Designing a nanobody against a Bradyrhizobium cupin domain, one round at a time

Our target was a cupin domain-containing protein from unclassified Bradyrhizobium, and the chain we used may be only one domain of it. Cupins are a large family of proteins built around a small beta barrel.

The target sequence was: MQQAVRDSSRIYEVERRSYYAARPGFRIAEMQISPTQCVPWHHHNEVQDTFYVISGKIRVTTRDPDEEVCLSVGQTYAVRPGRPHRVTNAGDSSAVFLVLQGLGDYDFVGLS

The binder was a nanobody of 112 residues, numbered here straight along the chain. It started as: EVQLVESGGGLVQAGGSLRLSCVASGITSGDFNGAWYRQPPGNERDWVATIINSETDYADSVKGRFTVSRDNAKNTLYLQMNSLEPEDTATYYCWDVDGQIWGQGTLVTVSS

Folding the sequences together gives this model.
Amino acid sequence: MQQAVRDSSRIYEVERRSYYAARPGFRIAEMQISPTQCVPWHHHNEVQDTFYVISGKIRVTTRDPDEEVCLSVGQTYAVRPGRPHRVTNAGDSSAVFLVLQGLGDYDFVGLS
Amino acid sequence: EVQLVESGGGLVQAGGSLRLSCVASGITSGDFNGAWYRQPPGNERDWVATIINSETDYADSVKGRFTVSRDNAKNTLYLQMNSLEPEDTATYYCWDVDGQIWGQGTLVTVSS
Repeated sequence: MQQAVRDSSRIYEVERRSYYAARPGFRIAEMQISPTQCVPWHHHNEVQDTFYVISGKIRVTTRDPDEEVCLSVGQTYAVRPGRPHRVTNAGDSSAVFLVLQGLGDYDFVGLS
Repeated sequence: EVQLVESGGGLVQAGGSLRLSCVASGITSGDFNGAWYRQPPGNERDWVATIINSETDYADSVKGRFTVSRDNAKNTLYLQMNSLEPEDTATYYCWDVDGQIWGQGTLVTVSS
């Protein structure tokens, strides 16, 4: 059984991460990833992830069910608690996007 | 796993000063974004001060008396508490934005 990890910023690398707001149980992060960086496969037990693309393109890949959604500037996608997902860069340049996380206790449950 | 350990609490007379430290251990990246909260005996945990990105903010009750700062090289947050009053008596908790985790707390008792 994969143990939950509460600090996802220590699991994978990004070019930049900053925060607009953060409180226990909720945060709004801005993330920048290069074409080769990704958020690896994971899920959250309580929080929803909502993505909003600021620049570039990202690809959100999910299980349960298996889906692949490409998001360009201004597009959004939400991943419910418990649903495994991965975020990759879908373009040739850095992608910048928001991750709105909440409400609930945060964790990062890696899949491999 | 990231862990937070607060220190520097103790018994101090009104008008005195204390400096609290919160050391994050384990793998960390980037700036230490975090906050200080406090829980007076028999009361709810209240927000005290926040340092996120390059911005600091304070609860009205401590503004001008408390200063939050950090040393990213040491993965440490600080809370400098001056002009302490008996109502500042509380257990002080460090909170990490990236991991959404709490320390175990350090007790500050301000006597008249």

The starting model placed it against one edge of the target. There, R6 and D7 lie in a loop near the start of the chain, Y19, A22, R23 and R27 lie in strands, and P24 and G25 form the turn between strands. Y106 sits close by. Most of the contact came from the binder's third loop, CDR3: W95 lay against A22, R23 and P24, V97 against Y19 and A22, and Q100 reached R6, G25 and Y106. From CDR2, I52 and N53 met Y19.

Everything here is computed, structures and outcomes alike: each effect on binding is a judgment drawn from how a structure prediction model rated the interface. Nobody knows whether any of these designs really binds. Each round changed the best design so far, which I'll call the baseline.

Round one took two neighbors in CDR3. Relative to the baseline, G to S at position 99 with I to V at position 101 was predicted to make the interaction with the target weaker. G99 had only grazed the target, while I101 packed against the target's R6. The model could not place the new version with confidence. V is smaller than I, so some packing on R6 may have gone, but the pair was never separated. The baseline stayed.

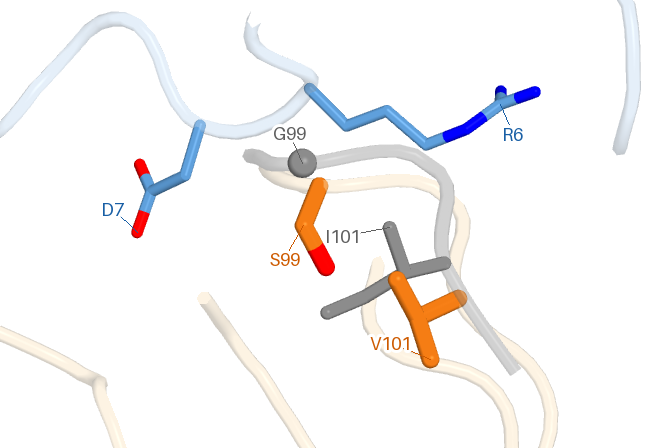
Close-up of G to S at position 99 and I to V at position 101, near the target's R6 and D7, with the old side chains gray, the new ones orange and the target's residues blue. Only one of the repeated predictions is pictured each time, with dashes for its possible hydrogen bonds; the discussion ignores those that don't recur across predictions.

Round two paired CDR2 with CDR3. Once N to G at position 53 and Q to F at position 100 were in the sequence, predicted affinity was much lower. N53 had bonded through its side chain to the backbone of the target's Y19. Q100 had done the same with G25, while its own backbone bonded to R6. Neither replacement has a side chain that can hydrogen bond, which may explain the drop, though not which substitution mattered more. The baseline stood.

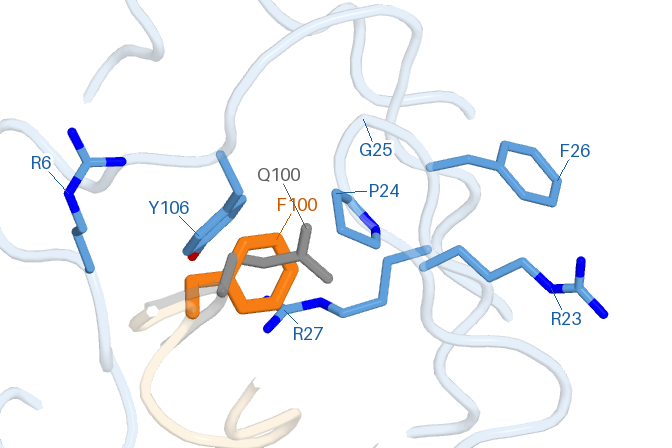
Close-up of Q to F at position 100, with the target's R6, R23, P24, G25, F26, R27 and Y106.

Round three was a single change in CDR3. With W to D at position 95, the binder was predicted to hold the target far less tightly. W95 had covered A22, R23 and P24 on the target, and no reliable placement came back for D95. A small, charged side chain probably cannot replace that broad aromatic surface. W95 was kept.

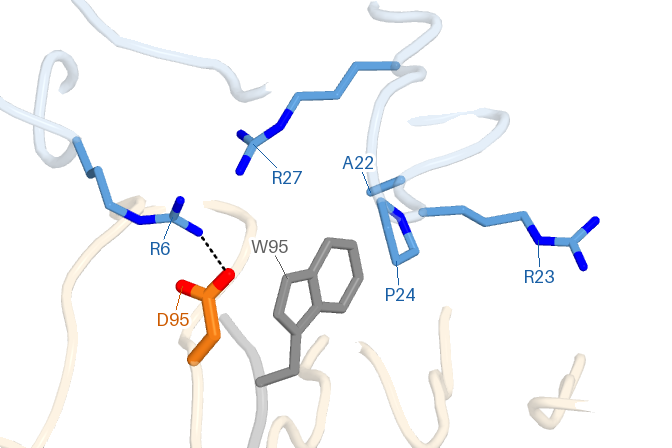
Close-up of W to D at position 95, with the target's R6, A22, R23, P24 and R27.

Round four combined S to G at position 29, in CDR1, with G to L at 99 and Q to T at 100. This variant behaved as a compromised binder in the prediction. S29 and G99 had made only light contact, so the clearest thing at stake was Q100, with its bonds to R6 and G25 and its packing on Y106. T is polar too, but shorter, and may not reach as far. With three changes at once, that is only a suggestion. None was carried forward.

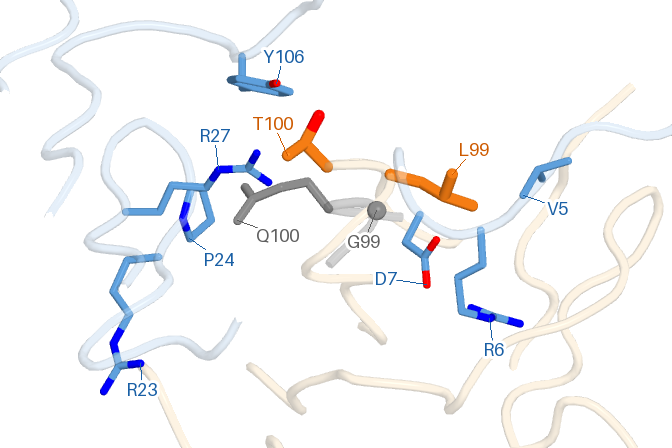
Close-up of Q to T at position 100 and G to L at position 99, with the target's V5, R6, D7, R23, P24, R27 and Y106.

Round five tested V97 alone. Relative to the baseline, V to D at position 97 made the predicted interaction much weaker. V97 had packed on the target's Y19 and A22, with its backbone bonded to R27. Putting a charge against that largely nonpolar patch is a likely reason for the loss. V97 remained.

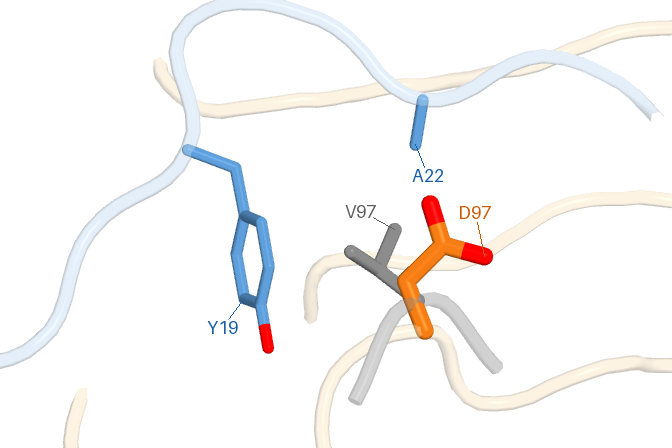
Close-up of V to D at position 97, with the target's Y19 and A22.

Round six returned to position 100, this time without a partner. Once Q to F at position 100 was in the sequence, predicted affinity was much lower. So this substitution is enough to do the damage by itself. F is large and aromatic, but it cannot make the side-chain hydrogen bond that Q100 made to the backbone of the target's G25. The baseline was unchanged.

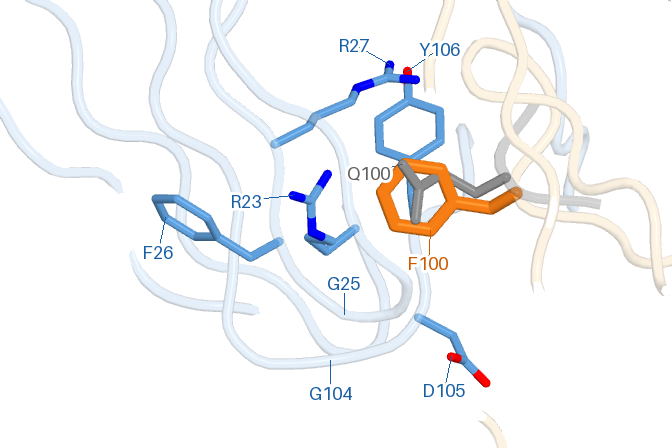
Close-up of Q to F at position 100, with the target's R23, G25, F26, R27, G104, D105 and Y106.

Round seven moved to CDR1. With G to S at position 26 and N to D at position 33, the binder was predicted to hold the target more tightly. The contacts say little about why: S26 now just reached the target's R10, and D33 brushed Y19 much as N33 had. Both substitutions went into the baseline, with the credit unassigned.

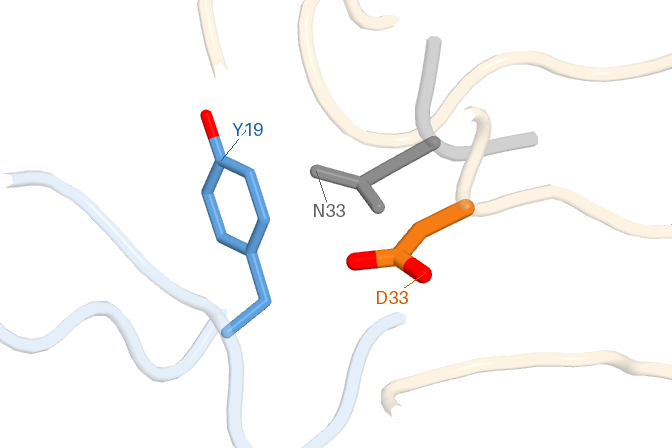
Close-up of N to D at position 33, with the target's Y19.

Round eight took I to F at position 52, Q to L at 100 and I to L at 101. The variant behaved as a badly compromised binder in the prediction. I52 had packed on the target's Y19, A21 and A22, Q100 on R27 and Y106, and I101 on R6. All three new side chains are nonpolar, so the loss of Q100's polar character may have contributed, but the changes cannot be told apart. The baseline held.

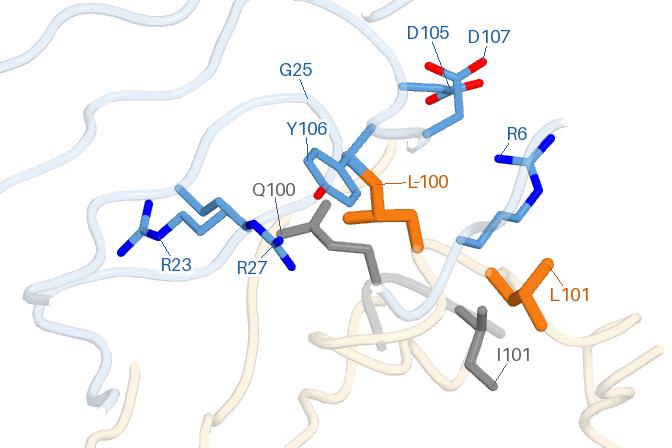
Close-up of Q to L at position 100 and I to L at position 101, with the target's R6, R23, G25, R27, D105, Y106 and D107.

Round nine joined T to Y at position 50, W to I at 95 and D to M at 98. Relative to the baseline, the predicted interaction was much weaker. T50 had barely met R23, but W95 still covered A22, R23 and P24, and D98 bonded to Y19 and, through its backbone, to R27. I is nonpolar like W, yet much smaller and not aromatic, which may be part of the story. Nothing was kept.

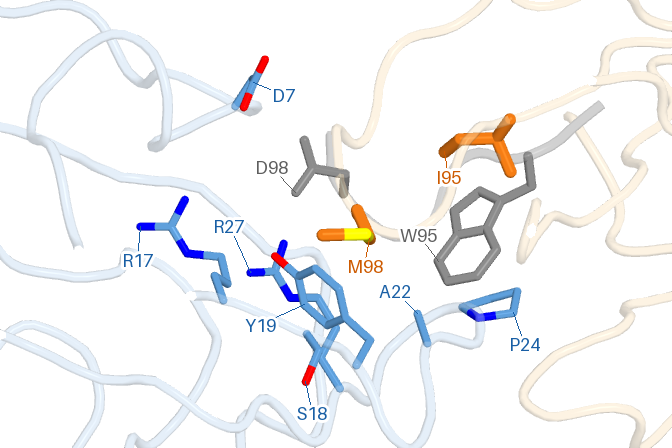
Close-up of D to M at position 98 and W to I at position 95, with the target's D7, R17, S18, Y19, A22, P24 and R27.

Round ten changed position 98 alone. Once D to F at position 98 was in the sequence, predicted affinity was higher. D98 had sat near the target's D7, two negative charges close together. F98 gave up the bond to Y19, packed on D7, S9 and R17, and kept its backbone bond to R27. Relief of that repulsion is a plausible reason. F98 joined the baseline.

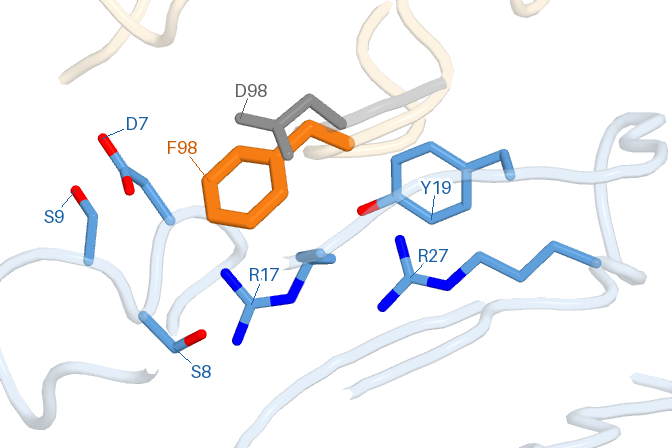
Close-up of D to F at position 98, with the target's D7, S8, S9, R17, Y19 and R27.

Round eleven combined N to V at position 53, W to P at 95 and F to Y at 98. With these, the binder was predicted to hold the target far less tightly. N53 had been only lightly in contact with Y19, whereas W95 and F98 both packed firmly. P offers much less surface than W, so position 95 is a reasonable suspect, though not a proven one. The baseline stayed put.

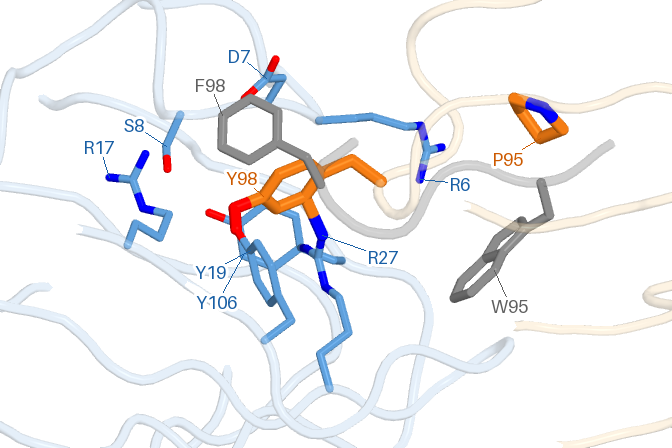
Close-up of F to Y at position 98 and W to P at position 95, with the target's R6, D7, S8, R17, Y19, R27 and Y106.

Round twelve was G to P at position 99, on its own. This variant behaved as a badly compromised binder in the prediction. G99's backbone had been bonded to the target's R6. G is the most flexible residue and P the most rigid, so the loop may have been unable to keep its shape there. G99 was retained.

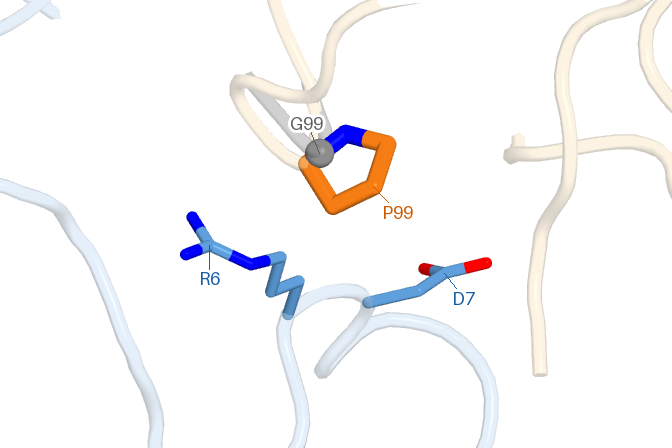
Close-up of G to P at position 99, with the target's R6 and D7.

Round thirteen brought I to P at position 27, F to D at 98 and G to P at 99. Relative to the baseline, this trio made the predicted interaction stronger. The whole pose shifted. P27 packed on the target's Q3 and bonded backbone to backbone with R6, and P99 packed on R6. D98 still had D7 nearby, but now formed a salt bridge with R27 and hydrogen bonds to S8 and Y19. Those opposite charges may outweigh the repulsion. All three entered the baseline as a set, and none can be credited alone.

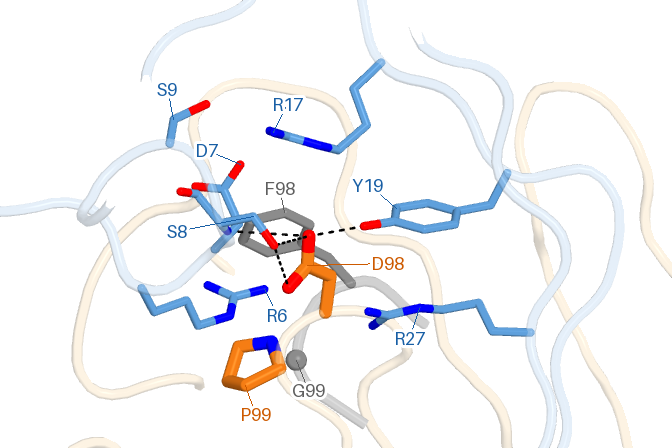
Close-up of F to D at position 98 and G to P at position 99, with the target's R6, D7, S8, S9, R17, Y19 and R27.

Round fourteen put P back to I at position 27 and changed I to L at 52. Once both were in the sequence, predicted affinity was much lower. I27 lost touch with Q3 and R6, and V2, A24 and S26 lost their contacts with R6 too. L52 kept Y19 and A21 but not A22. D98 even gained a salt bridge with R17, so the loss probably lies around R6. The baseline kept P27 and I52.

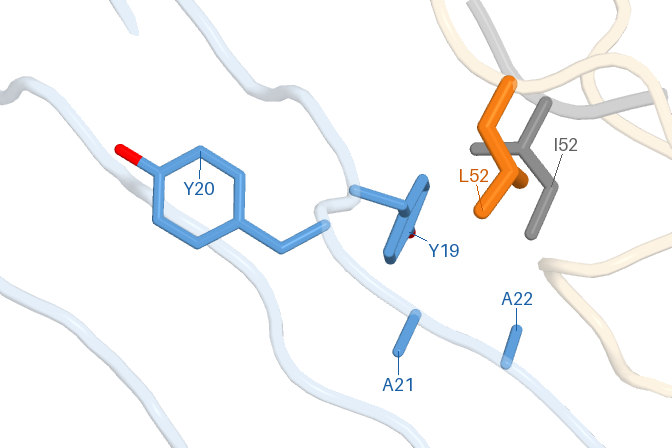
Close-up of I to L at position 52, with the target's Y19, Y20, A21 and A22.

Round fifteen tried P to Y at position 27, S to H at 29 and D to E at 96. With these, the binder was predicted to hold the target far less tightly. Y27 lost P27's contacts, H29 kept a bond to S9 but not those to D7, and E96 lost D96's salt bridge with R6. E carries the same charge but is longer, so length may matter there. The three were not separated, and the baseline stood.

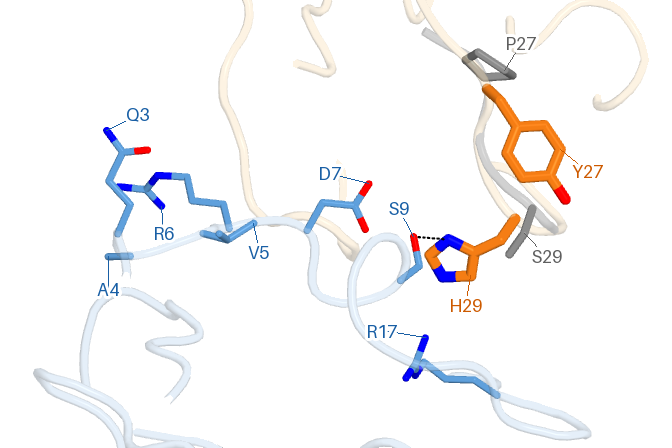
Close-up of S to H at position 29 and P to Y at position 27, with the target's Q3, A4, V5, R6, D7, S9 and R17.

Round sixteen stayed in CDR1, with S to D at position 26, T to I at 28 and D to F at 33. The variant behaved as a badly compromised binder in the prediction. F33 gained packing on A22, but S26 and T28 lost their hold on R6, and P27 let go of both Q3 and R6. One new nonpolar contact apparently did not make up for that. None was adopted.

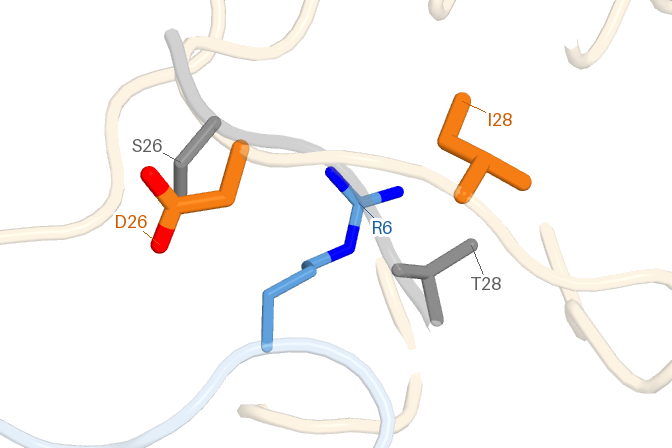
Close-up of S to D at position 26 and T to I at position 28, with the old binder laid onto the new pose and the target's R6 shown.

Round seventeen was D to E at position 31, also in CDR1. Relative to the baseline, it made the predicted interaction neither stronger nor weaker. Neither side chain met the target, and the charge is the same, which fits. T28's packing on R6 and one of Q100's bonds, to F26, disappeared without visible cost. D31 was kept.

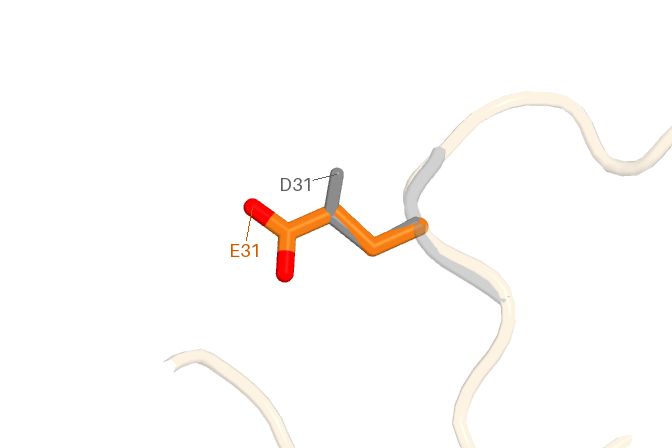
Close-up of D to E at position 31, where no target residue is close enough to be drawn.

Round eighteen combined F to W at position 32, I to L at 52 and S to G at 54. Once these were in the sequence, predicted affinity was essentially unchanged. W32 packed on R6 as F32 had, one aromatic for another. L52 kept Y19 and A21, and position 54 was out of contact throughout. The baseline did not move.

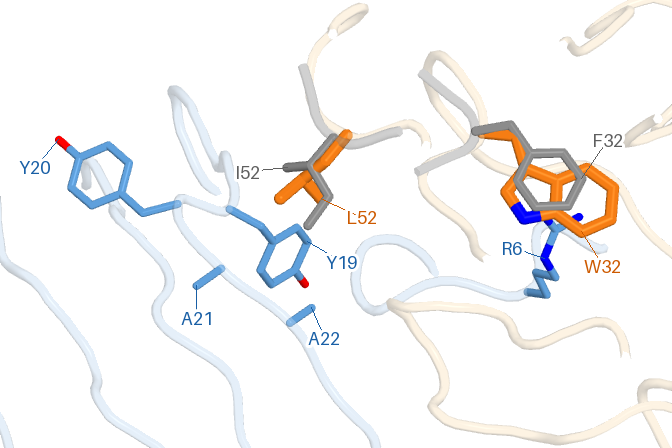
Close-up of I to L at position 52 and F to W at position 32, with the target's R6, Y19, Y20, A21 and A22.

That was the last round, so the best design is the one from round thirteen, predicted to bind far better than the start. It differs from the start by S26, P27, D33 and P99, with D98 back as it began: EVQLVESGGGLVQAGGSLRLSCVASSPTSGDFDGAWYRQPPGNERDWVATIINSETDYADSVKGRFTVSRDNAKNTLYLQMNSLEPEDTATYYCWDVDPQIWGQGTLVTVSS

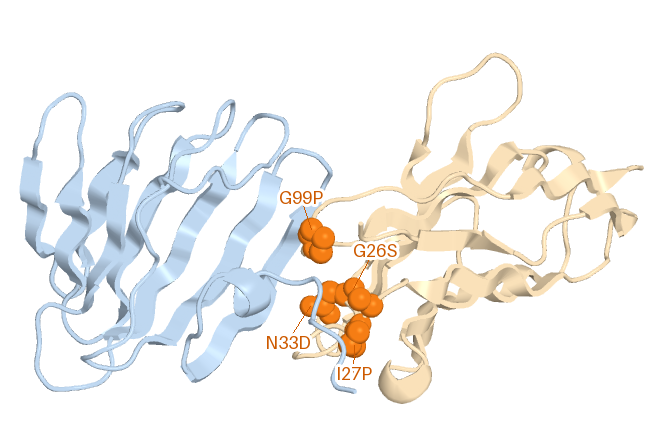
The whole final complex, with the target pale blue, the binder pale orange and the side chains that differ from the start shown as orange spheres.

So what does this target want from a binder? These are things the predictions favor, not measured facts. Over A22, R23 and P24, they favor a broad aromatic at position 95: D failed there alone, and I and P failed in company. Against Y19 and A22, they favor a small nonpolar residue at 97, and a charge there should be avoided. Position 100 wants Q, whose side chain bonds to the backbone of R23, G25 and F26 in the final model. F failed alone, and T and L failed in mixed sets.

Around Q3 and R6, the final model uses S26, P27 and P99, with D96 in a salt bridge to R6. Replacing P27 with I or Y came with large predicted losses, always alongside other changes. P99 depends on its setting: it hurt when added alone and appeared in a winning set with P27 and D98. Position 98 depends on its setting too. F helped in the earlier pose, while D suits the final one, where it pairs with R27 and bonds to S8 and Y19 despite D7 nearby.

At 52, I and L both look workable against Y19 and A21, and at 32 either F or W can sit on R6. Position 31, out of contact, tolerated D or E. The broad advice is to keep the aromatic and nonpolar center, satisfy the exposed backbone at the turn, put negative charge where R6 and R27 can meet it, and test loop changes together as well as singly.